# Tuning a nanobody against an NAD(P)-binding domain

The target is an NAD(P)-binding domain-containing protein from leotiomyceta.

Target sequence: MASLRVLIFGGNGGIGQLIVDSMLTRSWHVTSVIRDSRQKADALRLGPKKGPKADILVCDLARMKDEDASKILTQVKPNYVVFAAGSMTNVNAVDRDAAKKIIKAAVSTLEVTKFLMISFPASRRKKAPWWDNTDYQAFLDETRAYPEIAEAKLNADEYLVAMAKQRNDESPDSFQAISLRPSWLSNAPSGRVHLGKTKFSGRVSRADVAAVAVSLLSRSDASGWFDLVDGSDDVESAVNNAVQNNLNSIHGEDLEQMYCKVR

Starting nanobody, numbered sequentially along the chain: QVQLVESGGGSVQAGGSLRLSCAASGVTEDLYVMGWFRQAPGKQREFVAAIYWSGGSTYYADSVKGRFTITRDNAKNTMYLQMDSLKPEDTAVYYCNAASLSDDAGFEQYWGQGTQVTVSS

In silico complex, binder last:
């Protein structure tokens, strides 16, 4: 869509750069938020050589205030928002707090109809009903090993669920909220995946995460939590299957508990 | 590429002590959390302890709290596990683990080869 406007946070990160490049190749209008003006040259290299380039905004998400998120959303008025940022030093400031400020601003911005956030499979409270005992034990071990990361990502994930519900209660079918939840990352070339209700333990390339993210954003019917690992399906087939068969990995979580936290 | 090498395993009688070491080499600026996991014969690998590299926060499995202490030496990119008051149930292969955020929202993970700890009753 030539008039489509996308705002991405973390657009200069490993996954973020691949998403920005893909969106520019599709002639989407991209505003990329980067941490530091020194990254601007790298950010402007993305996209086709003779095609559109991203607009660049500089904002250190670790120091973001509520008004900063509101200003950016009001200035850009995007149709879609992507959160692909992660902290090198403080997951609470970026992966939790900045994400929540941006979610709040996005839900409050009329033009925003889709929000996609990169999370991970350990961002949940309960055993997933499709996991076997090996999956569940791996989940418990990972959350015990990395509790600060798990807590930060889960807090943001649950907030997105609750805020999207508020928006959709007020304006039905106006807001698609997507949590894309890759397993451990690799730099392997694009390959085959499994998306939706997957095993817990796995690996997936950054290239495949970016391809799945853009494919989900291109749909009018994609909402929910989608776990992502290496598998046997090409990206488009995996996305079609996950959406058409409602393979939402939020299944098994306590939705009412999430909703109450924002009321 | 990050490589993790464990050392310090061995045999000890119940009530004894051992100290494990894990040296990390390769890309060290991306280390975020390091930890120990263990796998007893016939069982699934389980979490033991973790330490956050920048802030030094530590986390322990309930079964080892008060007996095991994880520490780090950032200058040497080396993590240690002091294991005191050892029990036969602590017998396992102990694996060093590292996780990192490589400039984005996702995570990368690395494992060592493992070192055997045997606690005799």
């Amino acid at each position: 869509m030539a008039s489509l406007r996308v705002l991405i946070f973390g657009g200069n990160g490993g996954i973020g750069q691949l998403i920005v490049d893909s969106m520019l190749t599709r002639s989407w209008h991209v505003t990329s938020v980067i941490r530091d003006s020194r990254q601007k040259a790298d950010a402007l290299r993305l996209g086709p050589k003779k095609g559109p380039k991203a607009d660049i905004l500089v904002c250190d998400l670790a120091r973001m205030k509520d008004e900063d998120a509101s200003k950016i959303l009001t200035q850009v008025k995007p149709n879609y928002v992507v959160f692909a940022a992660g902290s090198m030093t403080n997951v609470n400031a970026v992966d939790r707090d900045a994400a929540k400020k941006i979610i709040k601003a996005a839900v409050s911005t009329l033009e925003v109809t889709k929000f996609l956030m990169i999370s991970f499979p350990a961002s949940r409270r309960k055993k997933a009903p499709w996991w076997d005992n090996t999956d569940y034990q791996a989940f418990l071990d990972e959350t015990r090993a990395y509790p600060e990361i798990a807590e930060a990502k889960l807090n943001a994930d649950e907030y997105l669920v609750a805020m999207a519900k508020q928006r959709n209660d007020e304006s039905p079918d106006s807001f698609q909220a997507i949590s894309l939840r890759p397993s451990w990352l690799s730099n392997a070339p694009s390959g085959r995946v499994h998306l939706g209700k997957t095993k817990f333990s796995g690996r997936v390339s950054r290239a495949d995460v970016a391809a799945v993210a853009v494919s989900l954003l291109s749909r009018s019917d994609a909402s929910g939590w989608f776990d992502l690992v290496d598998g046997s399906d090409d990206v488009e087939s995996a996305v079609n299957n996950a959406v058409q068969n409602n393979l939402n990995s939020i299944h098994g979580e306590d939705l009412e508990q999430m909703y109450c936290k924002v009321r | 590429q990050v490589q993790l090498v464990e050392s310090g395993g061995g045999s000890v009688q119940a009530g004894g002590s051992l100290r494990l070491s894990c040296a990390a080499s390769g890309v060290t600026e991306d280390l975020y959390v390091m930890g120990w996991f263990r796998q007893a014969p016939g069982k699934q690998r389980e979490f033991v302890a973790a330490i956050y590299w920048s802030g030094g926060s530590t986390y322990y499995a309930d079964s080892v709290k008060g007996r095991f202490t994880i520490t780090r030496d950032n200058a040497k990119n080396t993590m240690y596990l002091q294991m005191d008051s050892l029990k036969p149930e602590d017998t396992a292969v102990y694996y060093c683990n590292a996780a990192s955020l490589s400039d984005d929202a996702g995570f990368e993970q690395y494992w060592g080869q493992g070192t055997q700890v045997t606690v005799s009753s």

All structures and outcomes here are computed rather than measured, so read every effect on binding as a prediction.

## Variant 1: V33Y and D103S

Combining V33Y in CDR1 with D103S in CDR3 is predicted to be very harmful relative to the starting design, our first parent. The binder's Val33 rests against target Tyr146, and the larger tyrosine reaches target Ala145 as well. Binder position 103 only grazes the target with either side chain. Elsewhere, the binder's framework Gln44 loses its hydrogen bond to the backbone of target Thr134. Extra bulk at 33 may shift how the nanobody sits, but the two mutations cannot be judged separately, and neither is kept.

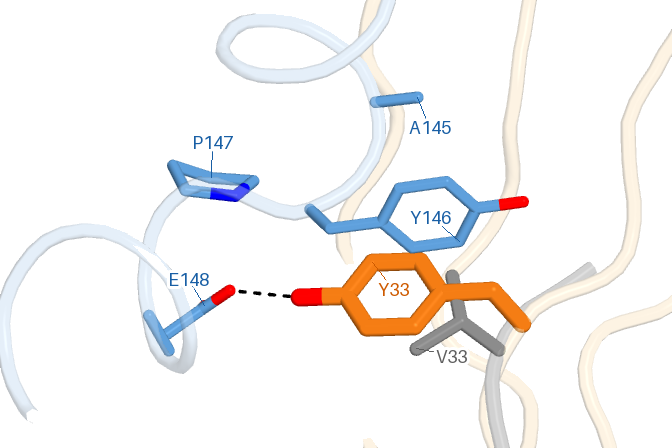
V33Y beside target Ala145 and Tyr146, with the old side chain in gray, the new one in orange and target residues in blue. Here and below, any dashes link polar atoms that lie close in one sampled model; some don't hold up in repeat predictions, and the text doesn't count them.

## Variant 2: E108D

E108D, in CDR3, ranks worse than the parent. The binder's Glu108 lies along target Leu185 and Arg206 and forms a salt bridge with that arginine. Aspartate keeps the bridge but, being a carbon shorter, gives up the packing. This suggests that the length of the side chain matters along with its charge.

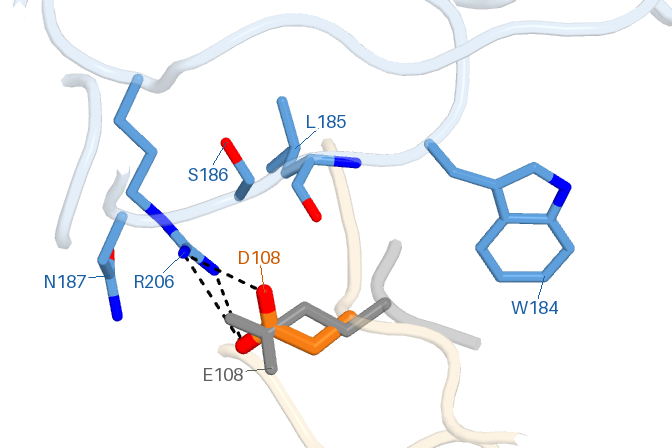
E108D with target Trp184, Leu185 and Arg206.

## Variant 3: A50R

The CDR2 mutation A50R is predicted to be severely damaging. The binder's Ala50 makes only light contact with target Ala145, and the arginine cannot be placed with any certainty. A long, charged side chain may simply lack room here, though there are no reliable contacts to confirm that.

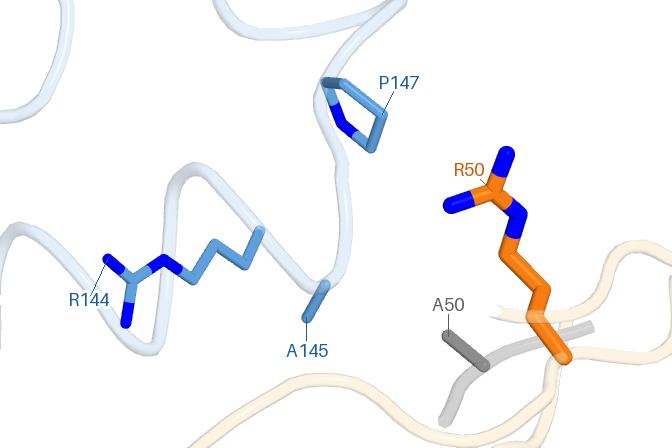
A50R near target Arg144, Ala145 and Pro147.

## Variant 4: Y59A

With Y59A in CDR2, the design underperforms in silico. The binder's Tyr59 sets its ring against target Pro147 and hydrogen bonds to target Glu148. Alanine does neither and merely brushes target Arg144. Binder Tyr52 gains a hydrogen bond to the backbone of target Ala145, while binder Gln44 loses its bond to target Thr134. The likeliest cost is the loss of a side chain that offers both a flat surface and a polar tip.

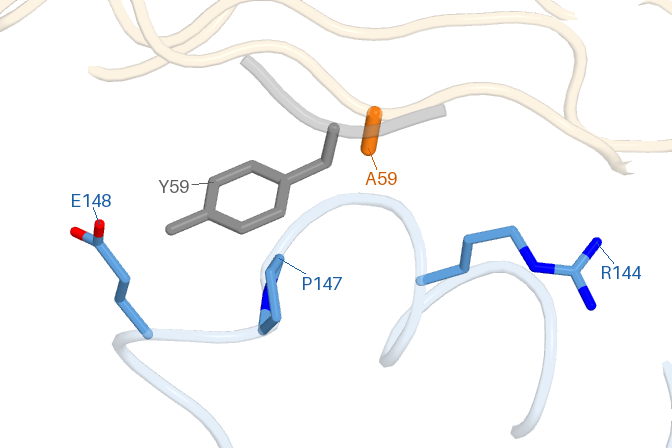
Y59A alongside target Arg144, Pro147 and Glu148.

## Variant 5: Q109G

Q109G, in CDR3, ranks far worse. The binder's Gln109 leans on target Trp184, and glycine has no side chain to cover that ring. It makes a backbone hydrogen bond to target Arg203 instead, and the bond from binder Gln44 to target Thr134 disappears again. Uncovering the tryptophan probably hurts, and glycine may also leave the loop too flexible.

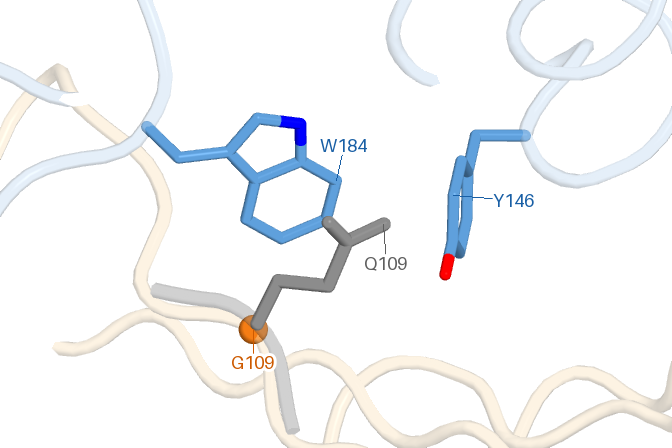
Q109G next to target Tyr146 and Trp184.

## Variant 6: V33W

Placing a tryptophan in CDR1 with V33W is predicted to be harmful. Where valine meets target Tyr146, tryptophan also contacts target Ala145 and hydrogen bonds to its backbone, a bond that binder Tyr52 gains too. However, binder Asn97 loses its hydrogen bond to target Tyr146. Together with variant 1, this suggests that a large aromatic at 33 disturbs an existing fit, even as it adds contacts.

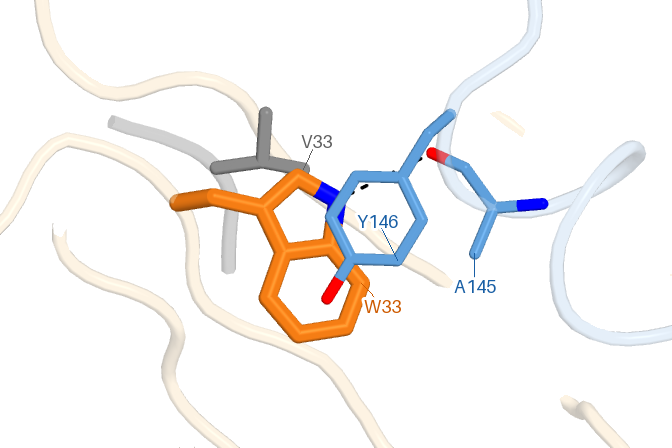
V33W with target Ala145 and Tyr146.

## Variant 7: Y59F and F107I

The pairing of Y59F in CDR2 and F107I in CDR3 underperforms the parent in silico. Binder Phe59 still covers target Pro147, but lacks the hydroxyl that bonded to target Glu148.

The binder's Phe107 nestles among target Phe120, Ile149, Lys153 and Trp184. Isoleucine retains the aromatic neighbours and the backbone hydrogen bond with target Leu185, but trades Ile149 and Lys153 for target Met88. Contacts shift elsewhere too, including the loss of the binder's Gln44 hydrogen bond. Either mutation, or both, could be responsible.

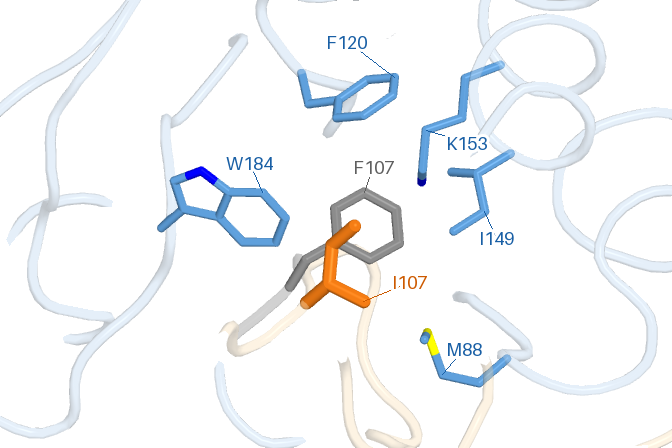
F107I among target Met88, Phe120, Ile149, Lys153 and Trp184.

## Variant 8: Y32E

Y32E, in CDR1, is predicted to be helpful, and this variant becomes the parent. The binder's Tyr32 contacts target Met88, Thr89 and Ile149. Glutamate stays against Met88 and Thr89 and adds no hydrogen bond or salt bridge, so the contacts do not explain the gain. One possibility is that a slimmer, more polar side chain sits more comfortably beside this target loop.

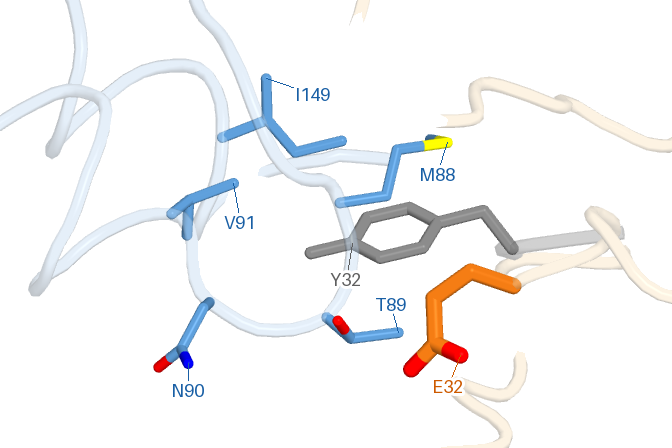
Y32E beside target Met88, Thr89 and Ile149.

## Variant 9: L101R

Adding L101R in CDR3 gives a design that outperforms the parent in silico, so it is carried forward with Y32E. The binder's Leu101 lies against target Ser87 and Met88. Arginine keeps those contacts, extends to target Gly86, hydrogen bonds to the Ser87 backbone and forms a salt bridge with target Asp95. Binder Gln109 also gains a hydrogen bond to target Trp184.

A polar side chain plausibly suits this patch of backbone and charged groups better than leucine, even though arginine comes close to the like charge of target Lys153.

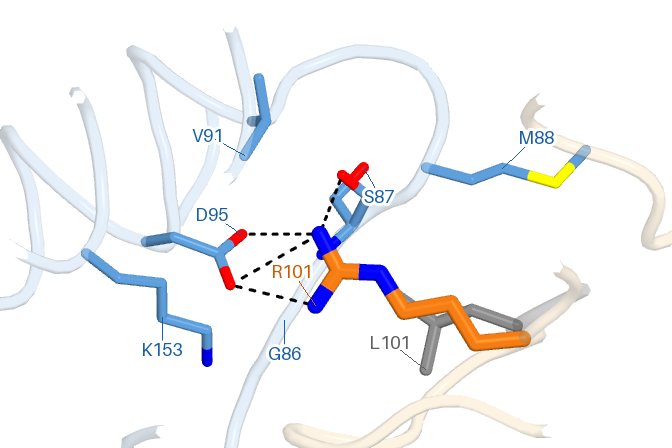
L101R with target Gly86, Ser87, Met88, Asp95 and Lys153.

## Variant 10: Y52D

Y52D, in CDR2, is predicted to be tolerated, ranking about level with the parent, which stays in place. The binder's Tyr52 spans target Tyr146 through Ile149 and hydrogen bonds to the Glu148 backbone. Aspartate gives this up and brings a negative charge near that glutamate. In CDR3, binder Asp103 takes over from Asp104 in bonding to the backbone of target Gly14. The contacts do not explain why the losses cost so little.

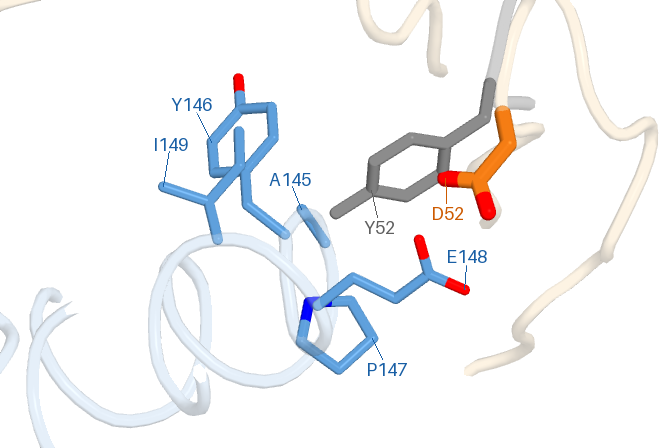
Y52D facing the target stretch from Ala145 to Ile149.

## Variant 11: E32D

Shortening the CDR1 glutamate with E32D is predicted to be harmless, but brings no gain and is not kept. In the current parent, binder Glu32 touches target Met88 and Ile149, while aspartate reaches only Met88. Binder Asp103 also loses a hydrogen bond to target Gln39. Position 32 thus seems to accept either acid, unlike position 108, where the same shortening carries a penalty.

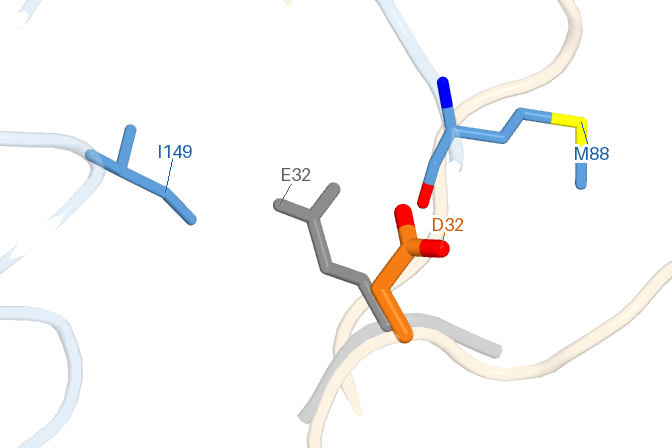
E32D near target Met88 and Ile149.

## Variant 12: R101S

R101S, in CDR3, ranks about the same as the parent, so arginine stays. Serine only skims target Met88 and Arg206, losing the salt bridge to target Asp95 and the hydrogen bond to target Ser87. Meanwhile, binder Val33 and Ala99 settle against target Met88, and binder Glu32 against target Thr89.

This changes the reading of variant 9. The salt bridge appears dispensable, so the earlier gain may owe more to replacing leucine with something polar, or the new packing may compensate here.

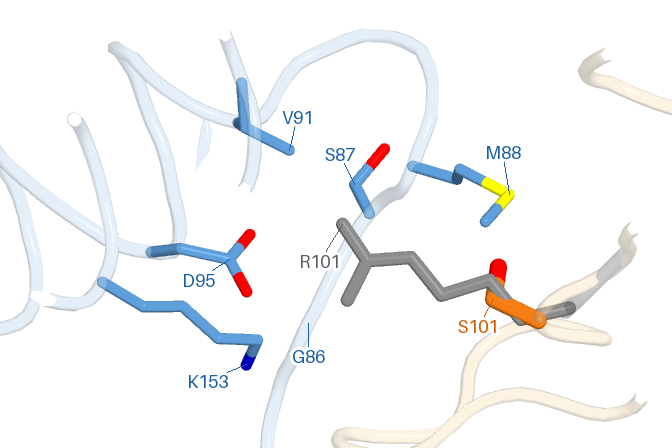
R101S with target Ser87, Met88 and Asp95.

## Variant 13: Y59R

The CDR2 mutation Y59R is predicted to be damaging. Arginine still contacts target Pro147 and replaces tyrosine's hydrogen bond to target Glu148 with a salt bridge, but no longer lies snugly against that glutamate. An exposed salt bridge often gains little because water competes for both charges, and the rigid tyrosine ring probably fits this surface better than a flexible chain.

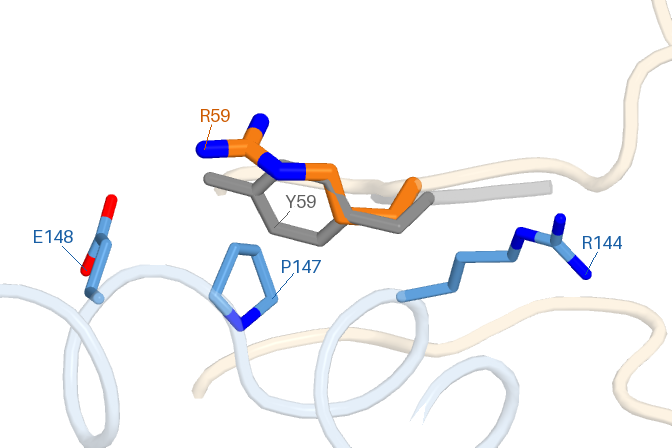
Y59R beside target Pro147 and Glu148.

## Variant 14: D104Q

D104Q, in CDR3, is predicted to be neutral, and the parent is unchanged. The binder's Asp104 hydrogen bonds to the backbone of target Gly14 and Ile15 and pairs with target Arg206. Glutamine loses these interactions and rests on target Gly13. The neighbouring binder Asp103 then bonds to Gly14, leaving target Arg35 and Gln39. That substitution of one aspartate for the other may be what cushions the change.

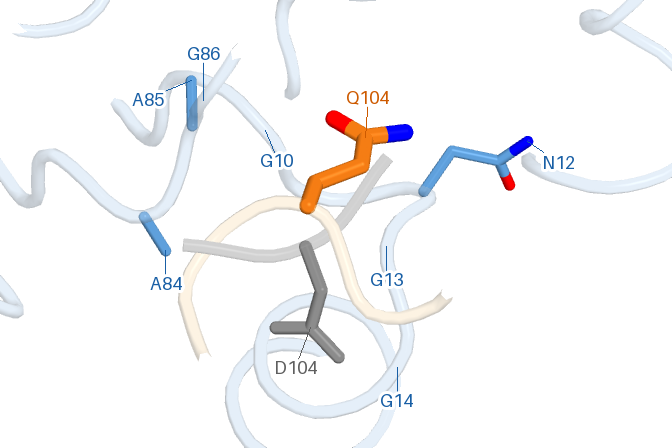
D104Q near target Gly13, Gly14 and Ala84 to Gly86.

## Variant 15: L31W and Y59I

Together, L31W in CDR1 and Y59I in CDR2 rank far worse. The binder's Leu31 has only a glancing contact with target Met88, and tryptophan finds no stable partner. Binder Ile59 keeps target Pro147 but loses both packing and hydrogen bonding with target Glu148. This fits the other replacements of Tyr59, although the unpartnered tryptophan may share the blame.

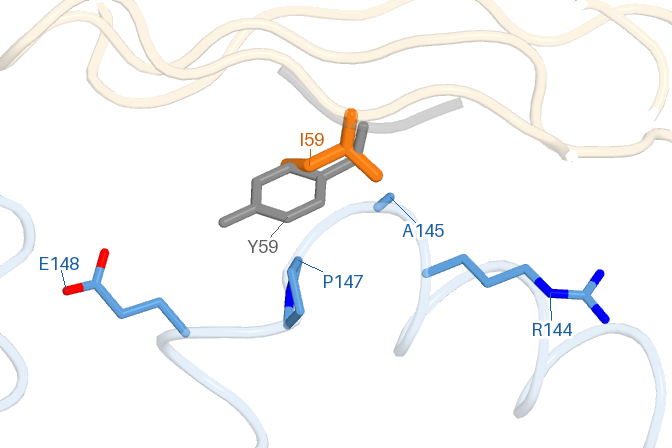
Y59I with target Arg144, Pro147 and Glu148.

## Variant 16: G106Q

G106Q, in CDR3, underperforms in silico by a wide margin. The binder's Gly106 sits lightly against target Ile15 and Leu185. Glutamine pushes in among target Phe120, Pro182, Ser183 and Leu185 and hydrogen bonds to the Pro182 backbone. Around it, binder Glu108 gains a bond to target Asn187, but binder Arg101, Asp104 and Gln109 all give up contacts. The loop may depend on glycine's small size or its unusual backbone angles.

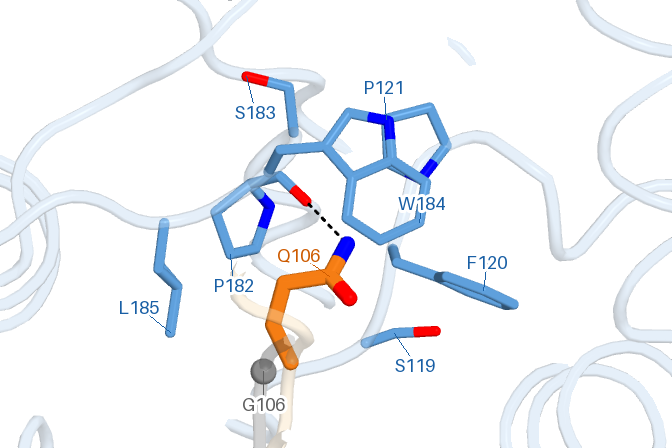
G106Q among target Phe120, Pro182, Ser183 and Leu185.

## Variant 17: A99V and Q109R

The CDR3 pair A99V and Q109R is predicted to be advantageous, and both are kept. Binder Val99 meets target Tyr146 and Trp184 as alanine does, with more nonpolar surface to offer. Binder Arg109 stays against Trp184 and exchanges glutamine's hydrogen bond to it for a salt bridge with target Glu142. Binder Asp104 loses its bond to target Gly14. Fuller packing, the new charge pair or both could account for the gain, since neither mutation is tested alone.

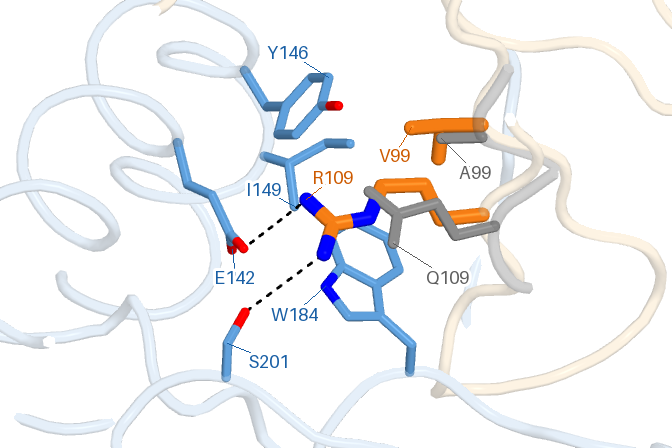
A99V and Q109R with target Glu142, Tyr146 and Trp184.

## The resulting design

The best design is variant 17, carrying Y32E, A99V, L101R and Q109R. It ranks far better than the starting nanobody, and its interface is predicted with confidence.

Final sequence: QVQLVESGGGSVQAGGSLRLSCAASGVTEDLEVMGWFRQAPGKQREFVAAIYWSGGSTYYADSVKGRFTITRDNAKNTMYLQMDSLKPEDTAVYYCNAVSRSDDAGFERYWGQGTQVTVSS

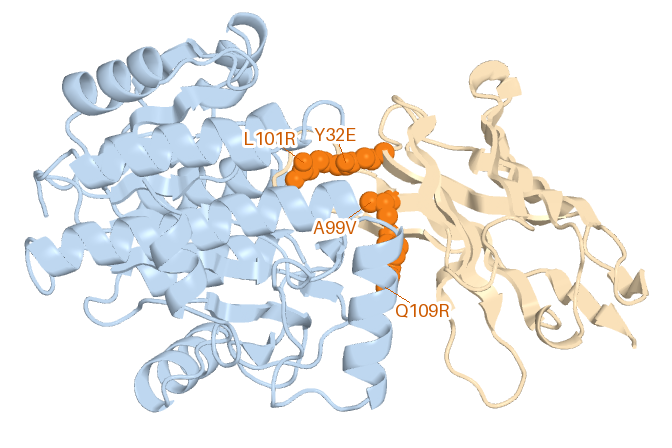
The whole final complex, with the target in pale blue, the binder in pale orange and side chains that differ from the start as orange spheres.

## What this target wants from a binder

The predictions favor a CDR3 that covers the target's aromatic residues and pairs with nearby charges. Binder Phe107 sits against target Phe120 and Trp184, while glutamate at 108 has the length to lie on target Leu185 and pair with Arg206. Valine at 99 and arginine at 109 are favored as a pair, and a polar residue suits 101.

The target surface from Asp141 to Glu148 is met by binder Phe47 in the framework and Asn97 in CDR3, both untested, along with Val33 and Tyr59. The predictions favor a compact side chain at 33 and tyrosine's ring and hydroxyl at 59. Either acid serves at binder position 32, and positions 52 and 104 each tolerate the replacement tried despite their extensive contacts.

The changes to avoid are adding bulk at binder positions 33, 50 and 106, replacing Tyr59, shortening Glu108 and removing the side chain at 109. On this target, the modelled benefit of a new contact seems to depend on how well it preserves the surrounding fit.